The target is the phage replisome organiser N-terminal domain-containing protein: MSDNRKYYYLKLKESYFDDDAIVLLESMQDGMLYSNILLKLYLKSLKYGGTLQLDENIPYTAQMIATITRQQVGTVERALQIFMKLGLVEPLDNGALYMSNIELFIGQSSTEGERKRRARMKISEHG

The starting binder is a nanobody, numbered sequentially like the target: EVQLVESGGGLVQAGGSLRLSCVASGITIKGHLLAWYRQPPGNERDWVATINSGSTDYADSVKGRFTVSRDNAKNTLYLQMNSLEPEDTATYYCWDISVTIWGQGTLVTVSS

Here is the predicted structure of the unmutated complex.
Amino acid sequence: MSDNRKYYYLKLKESYFDDDAIVLLESMQDGMLYSNILLKLYLKSLKYGGTLQLDENIPYTAQMIATITRQQVGTVERALQIFMKLGLVEPLDNGALYMSNIELFIGQSSTEGERKRRARMKISEHG
Amino acid sequence: EVQLVESGGGLVQAGGSLRLSCVASGITIKGHLLAWYRQPPGNERDWVATINSGSTDYADSVKGRFTVSRDNAKNTLYLQMNSLEPEDTATYYCWDISVTIWGQGTLVTVSS
């Protein structure tokens, strides 16, 4: 195993529920359900530093997310659509979903966050 | 084998239009959450549009110019791109979010 679990907790600020994205999310029909799904996804992503995957080789599908969040797959897909629109999740090159803001909740850099920053630095230096 | 294959990219002058297609094989896309992303030269992939059954969402930079749609009978996702600008130059990818699979990409080049 090249990467054991590094993170066990979310570090939520007292203002978490005041963030504009969370306020907008919770104001929607079924928005409290979507907010619950979001927190569960943050927690499930901790093992791999923000990446939603069963292991290093198997990204979570929508059905897997439905199972682990105890939701119907259609509900999960609607939630993910909203999360993408709000910039809360994004894909990685291998197709897995990444929790875009995970670094705010673990108090340090993630492997994917560092890779994205290095990619941006390379682009800005060489075009 | 499961795959998504984009087509319809090419060279077009600013103000022009293109229609991209993404044909799925090995899976049925009916009911799936699907998206278009684009990767400008030397940049990271950016979200363009998402479609879920009848609900669509667009990045602000493409609203009013791009339309995402699907034809379940043809197992195909589409992106109609109108009023193209040089900033739309990128490789366009389809992504089936439900099963976490990318297509191979199709290059769109918009000349000024």

Every structure and outcome here is a computed prediction, and nothing has been measured.

Could L33P, T56D and I97D cost the binder some of its grip? Yes, the predicted grip loosens sharply. Leu33 in CDR1 rested against the target's Glu77, Leu80 and Gln81, Thr56 in CDR2 grazed Gln81, and Ile97 in CDR3 met Met84. The variant has no reliable placement, perhaps because proline and aspartate replace useful hydrophobic contacts poorly.

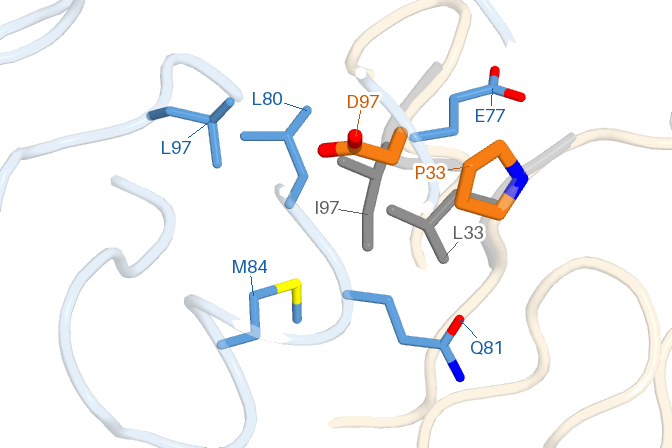
I97D and L33P are overlaid on the earlier pose near Glu77, Leu80, Gln81, Met84 and Leu97, with old side chains gray, new ones orange and target residues blue. The close-ups each come from a single predicted structure, whose polar contacts are dashed; some don't hold up in repeat predictions, and the text doesn't count them.

Do you think L33H with S55K pushes affinity up or down? Far down, the prediction says. Histidine makes position 33 more polar, while lysine replaces CDR2's Ser55, which hydrogen-bonded to the target's Gln81. With no trustworthy pose, either could be responsible.

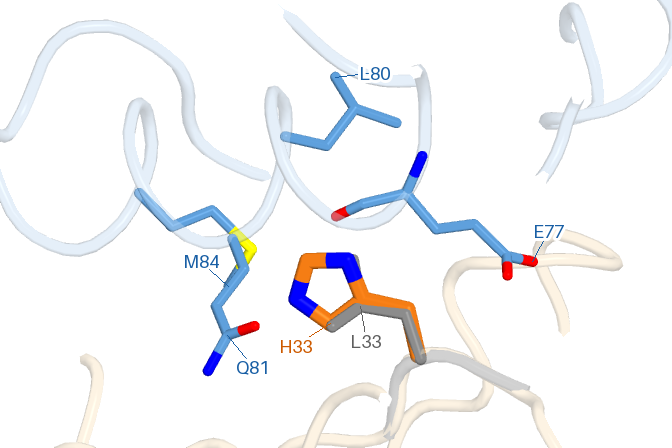
L33H is overlaid on the earlier pose beside target Glu77, Leu80, Gln81 and Met84.

Judge the G31Y and S55H variant: does binding drop? Yes, predicted binding drops steeply. Rings replace CDR1's Gly31, which only brushed the target's Glu77, and Ser55 beside Gln81. The complex is too uncertain to show why.

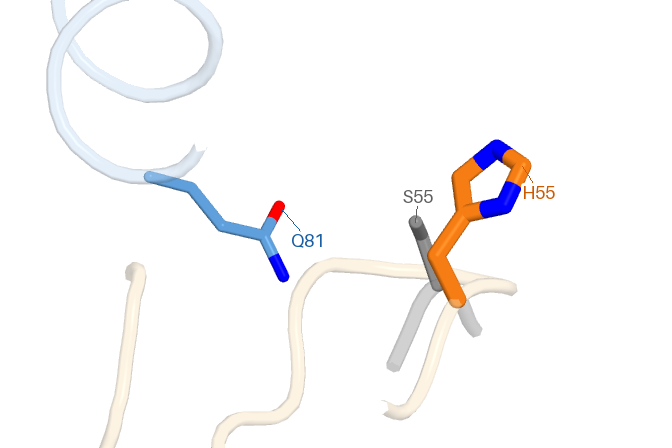
S55H is shown with target Gln81.

Could L33F and I97L weaken the binder's hold? No, the modelled hold tightens. Phe33 keeps leucine's partners and also reaches the target's Met84, while the binder's Leu97 leaves Met84 for Ala62 and the target's own Leu97. Together they seem to cover the hydrophobic surface better, although the binder's Asn52 and Asp57 lose hydrogen bonds to Gln81. This becomes the working design.

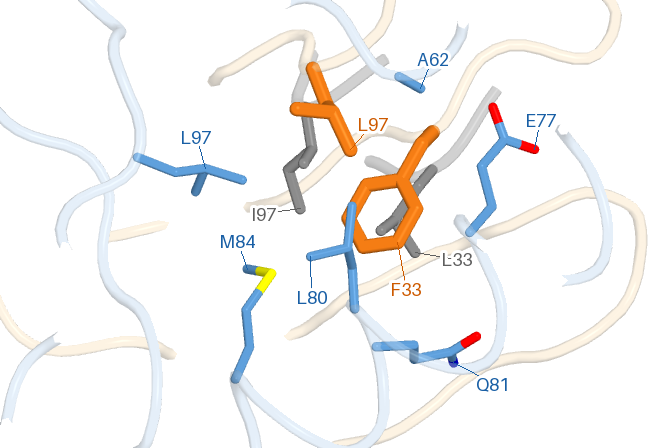
L33F and I97L are shown with target Ala62, Glu77, Leu80, Gln81, Met84 and Leu97.

Which way would you expect F33I with D57Y to move affinity? Down, by a large computed margin. The mutations remove the ring at position 33 and the charge of CDR2's Asp57, which formed a salt bridge with the target's Lys85. No dependable pose emerges to separate their effects.

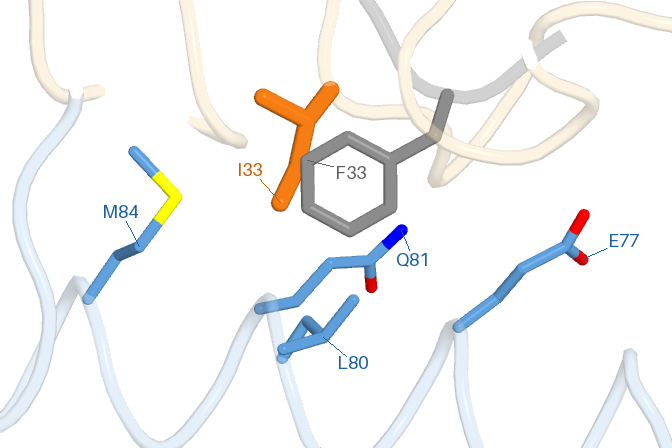
F33I is shown with target Glu77, Leu80, Gln81 and Met84.

Consider S55T with L97V: does binding fall? Yes, it is predicted to fall heavily. The variant cannot be placed with confidence. Valine may be too short to reach the target's Ala62 and Leu97 as leucine did, but threonine also adds a branch beside Gln81.

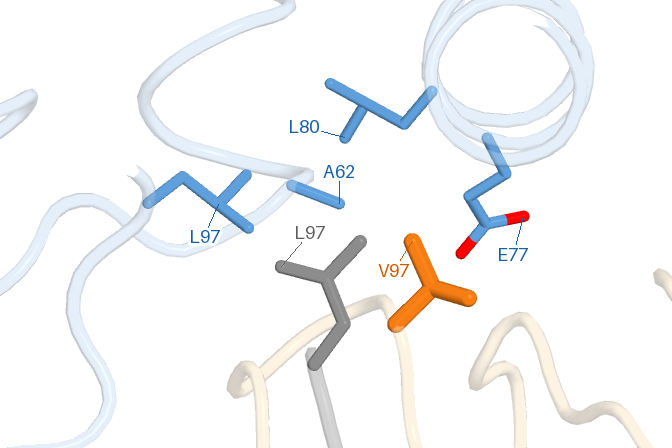
L97V is shown with target Ala62, Glu77, Leu80 and Leu97.

Might G31Y, T50M and S98H loosen the grip? Yes, the modelled grip loosens. Tyr31 still only skims the target's Glu77. In CDR2, Met50 adds Met84 to threonine's contact with Gln81, and in CDR3, His98 hydrogen-bonds to Glu77, which serine merely grazed. These gains do not explain the decline.

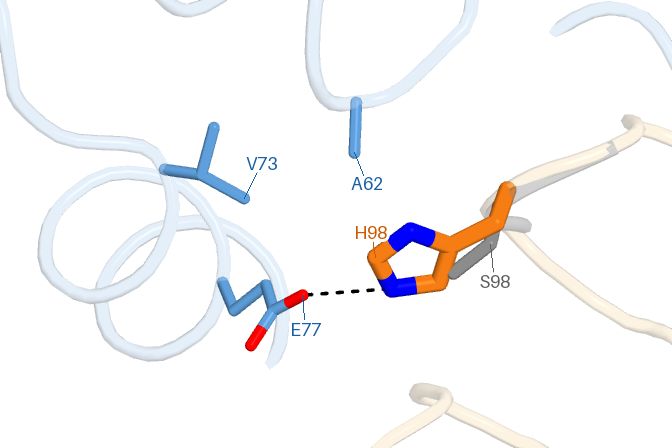
S98H is shown with target Ala62, Val73 and Glu77.

What is your view of G31L with T50W: affinity up or down? A long way down, as computed. Leu31 stays as marginal as glycine. Trp50 spreads across the target's Gln81, Met84 and Lys85, but the binder's Phe33 loses Leu80 and Met84, and its framework Tyr37 loses Met84. The large ring probably crowds its neighbours.

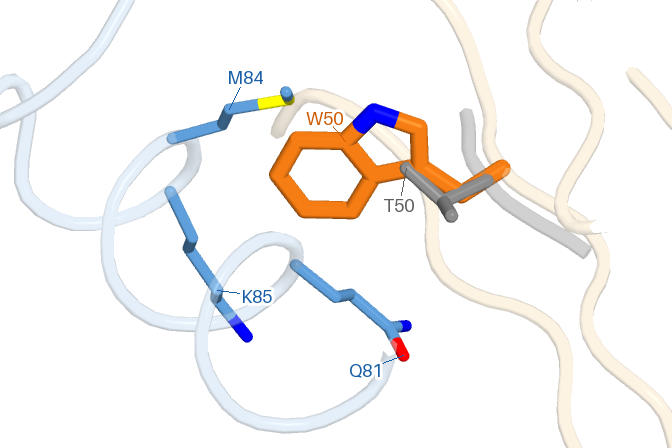
T50W is shown with target Gln81, Met84 and Lys85.

Judge N52S alone: does binding drop? No, predicted binding climbs. Asn52 in CDR2 hovered near the target's Glu77, Arg78 and Gln81, whereas serine settles against Glu77. The smaller side chain may fit this helix face more easily, even though Tyr37 loses the target's Met84 and framework Glu44 loses a salt bridge to Lys116. This step updates the working design.

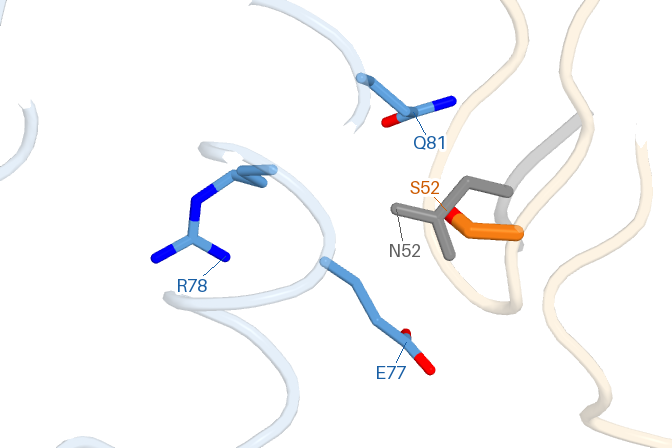
N52S is shown with target Glu77, Arg78 and Gln81.

Could L34M, G54A and T100V cost some grip? No, the predicted grip tightens. Positions 34 in CDR1 and 54 in CDR2 make no lasting target contact before or after. In CDR3, Val100 keeps threonine's contacts with the target's Pro59 and Thr61 and adds Gly95, while the binder's Leu97 gains Thr61 and a backbone hydrogen bond to Ala62. Swapping a hydroxyl for a methyl may seat the loop better, though the other mutations could contribute indirectly. All three join the working design.

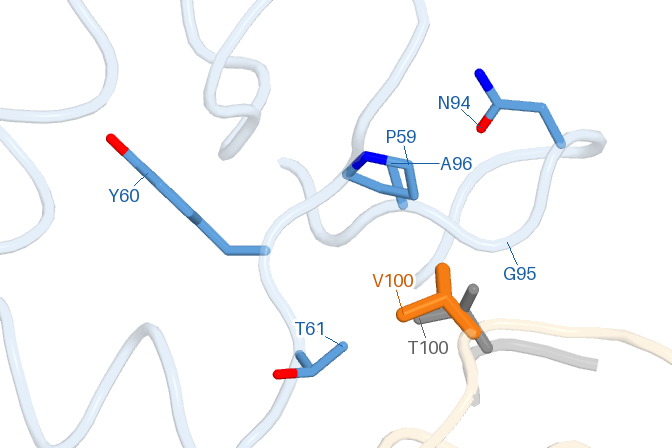
T100V is shown with target Pro59, Tyr60, Thr61, Asn94, Gly95 and Ala96.

Would you say S55Y, W95Y and S98H raise or lower affinity? Neither, it seems from the prediction. Tyr55 trades serine's hydrogen bond to the target's Gln81 for contact with Arg78. In CDR3, Tyr95 retains tryptophan's hold on Pro91, Gly95 and Leu97 but loses Met84, while His98 gains Ala62 and a hydrogen bond to Glu77. Gains and losses may cancel, and the working design stands.

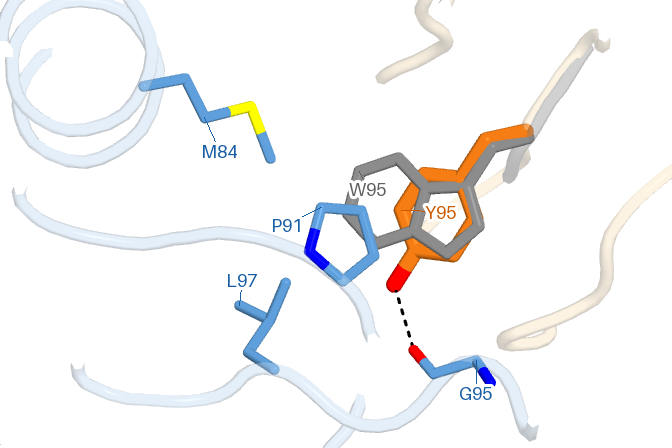
W95Y is shown with target Met84, Pro91, Gly95 and Leu97.

Take F33Q, S53D and S55T: does binding suffer? Yes, modelled binding drops greatly. Gln33 hydrogen-bonds to the backbone of the target's Glu77 but abandons Leu80, Gln81 and Met84. Asp53 in CDR2 loses serine's faint contact with Glu77, possibly through charge repulsion, while Thr55 preserves the bond to Gln81. Lost hydrophobic cover looks the likeliest cause.

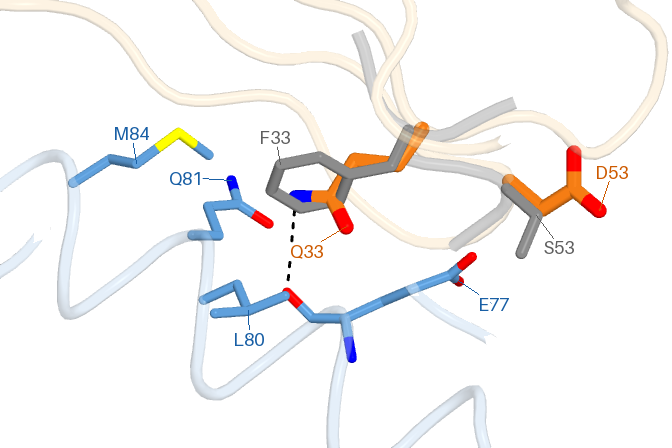
F33Q and S53D are shown with target Glu77, Leu80, Gln81 and Met84.

Could S55Q, Y58F and S98D relax the grip? No, the computed grip stays much as before. Gln55 still bonds to the target's Gln81, adding a backbone link, and position 58 in CDR2 remains peripheral to Lys85. Asp98 puts a like charge near Glu77, perhaps offset by a new hydrogen bond to that glutamate from the binder's Ser53. None is kept.

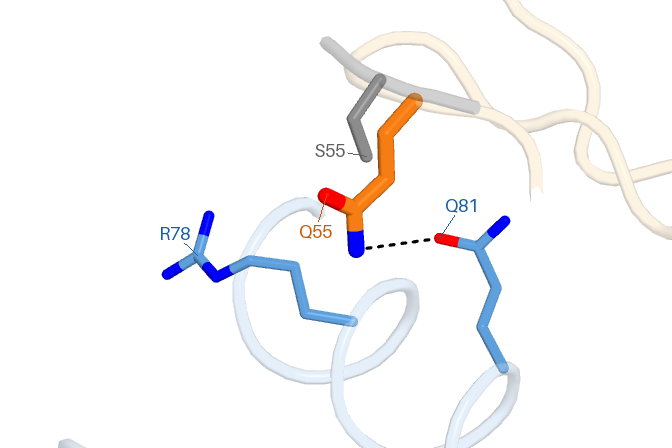
S55Q is shown with target Arg78 and Gln81.

Where do you expect T50N, T56A and D57Y to take affinity? In neither direction, by the prediction. Asn50 adds hydrogen bonds to the target's Gln81 and reaches Met84, while position 56 still only brushes Gln81. Tyr57 exchanges the Lys85 salt bridge for contact with Gln81 and Ile82. That bridge thus appears replaceable, which casts suspicion on F33I in the earlier pairing with D57Y. The working design is unchanged.

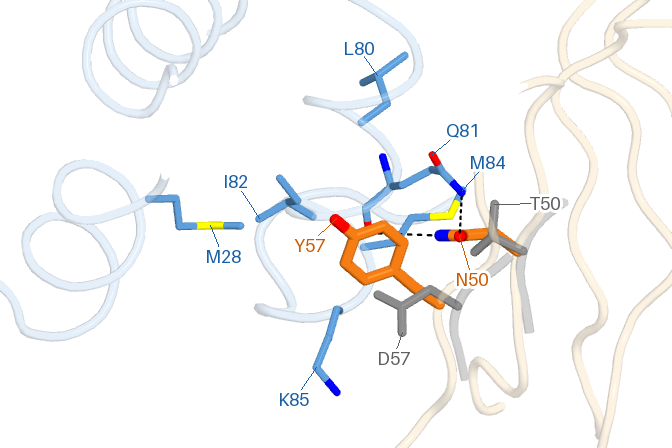
T50N and D57Y are shown with target Met28, Leu80, Gln81, Ile82, Met84 and Lys85.

Judge L97I with V100T: does binding drop? Yes, in the model it does. These reversions leave Ile97 touching the target's Thr61, Ala62 and Leu97 without the backbone bond to Ala62, and Thr100 loses Gly95. At least one of the two earlier CDR3 mutations therefore seems to matter.

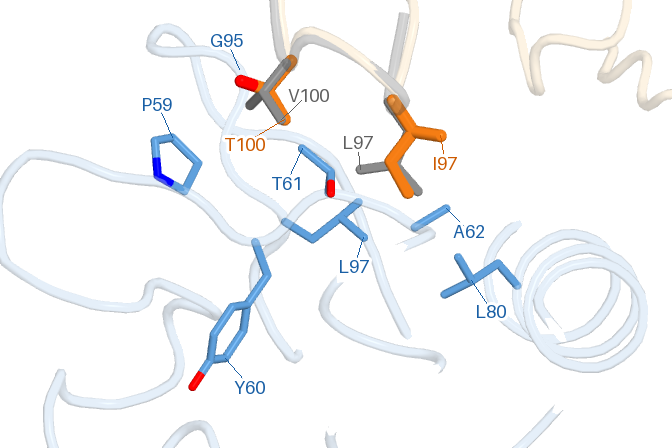
L97I and V100T are shown with target Pro59, Tyr60, Thr61, Ala62, Leu80, Gly95 and Leu97.

Could L97F by itself cost the binder some grip? Yes, the predicted grip loosens. The ring reaches further, to the target's Tyr60, Ile65 and Leu80, but the backbone bond to Ala62 disappears and the binder's Val100 loses Thr61. The extra bulk probably pushes CDR3 out of place.

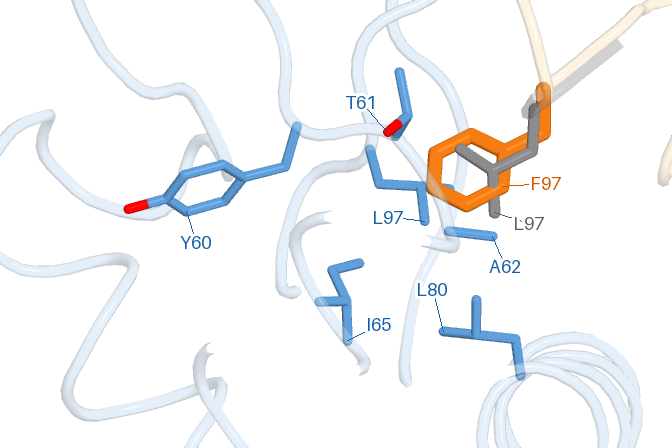
L97F is shown with target Tyr60, Thr61, Ala62, Ile65, Leu80 and Leu97.

Do you read F33V, T56N and Y58F as raising or lowering affinity? Lowering it, the model suggests. Val33 retains only the target's Glu77, and Asn56 and Phe58 lose their slight contacts with Gln81 and Lys85. The binder's Leu97 also loses its bond to Ala62. New CDR2 hydrogen bonds to Gln81 apparently cannot make up for the missing ring.

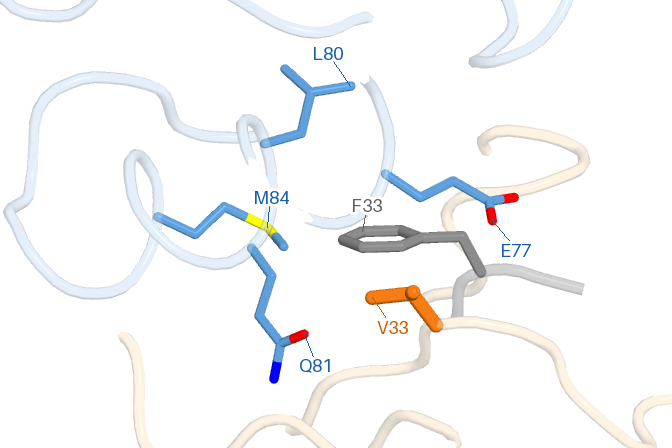
F33V is shown with target Glu77, Leu80, Gln81 and Met84.

The best design overall carries L33F, L34M, N52S, G54A, I97L and T100V, and is predicted to bind far better than the start: EVQLVESGGGLVQAGGSLRLSCVASGITIKGHFMAWYRQPPGNERDWVATISSASTDYADSVKGRFTVSRDNAKNTLYLQMNSLEPEDTATYYCWDLSVVIWGQGTLVTVSS

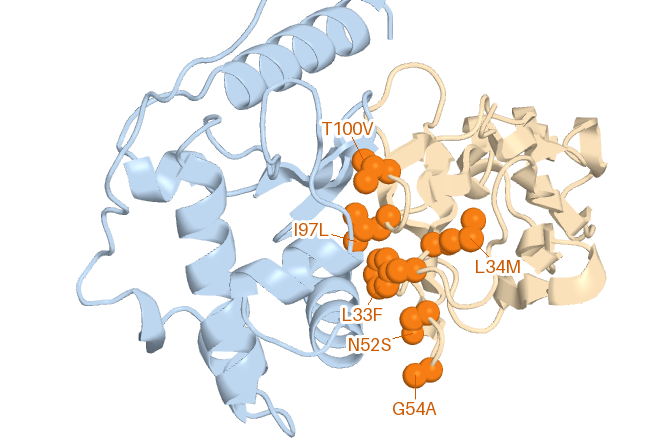
The final complex shows the target in pale blue and the binder in pale orange, with mutated side chains as orange spheres.

The predictions favor hydrophobic side chains of well-matched size. Binder position 33 does best with phenylalanine across the target's Glu77, Leu80, Gln81 and Met84. Position 97 favors leucine, with its backbone bonded to Ala62, and position 100 appears to suit valine against Pro59, Thr61 and Gly95. Aromatic Tyr37, Trp47, Trp95 and Trp102 cover the target's Met84 and Pro91 region, though of these only Trp95 was varied.

Around this core, the predictions favor serine over asparagine at 52 and a modest polar side chain at 50, facing the target's Gln81. Binder positions 55, 57 and 98 tolerate some change when accompanied by other mutations. Framework Glu44 and Arg45 form modelled salt bridges with the target's Arg120 and Asp93, but were never tested.

The modelled results argue against small or polar replacements at 33, against shortening, enlarging or charging the side chain at 97, and against bulk at 50, although most of that evidence comes from combined mutations. Extra contacts are a poor guide when they come at the expense of the neighbouring fit.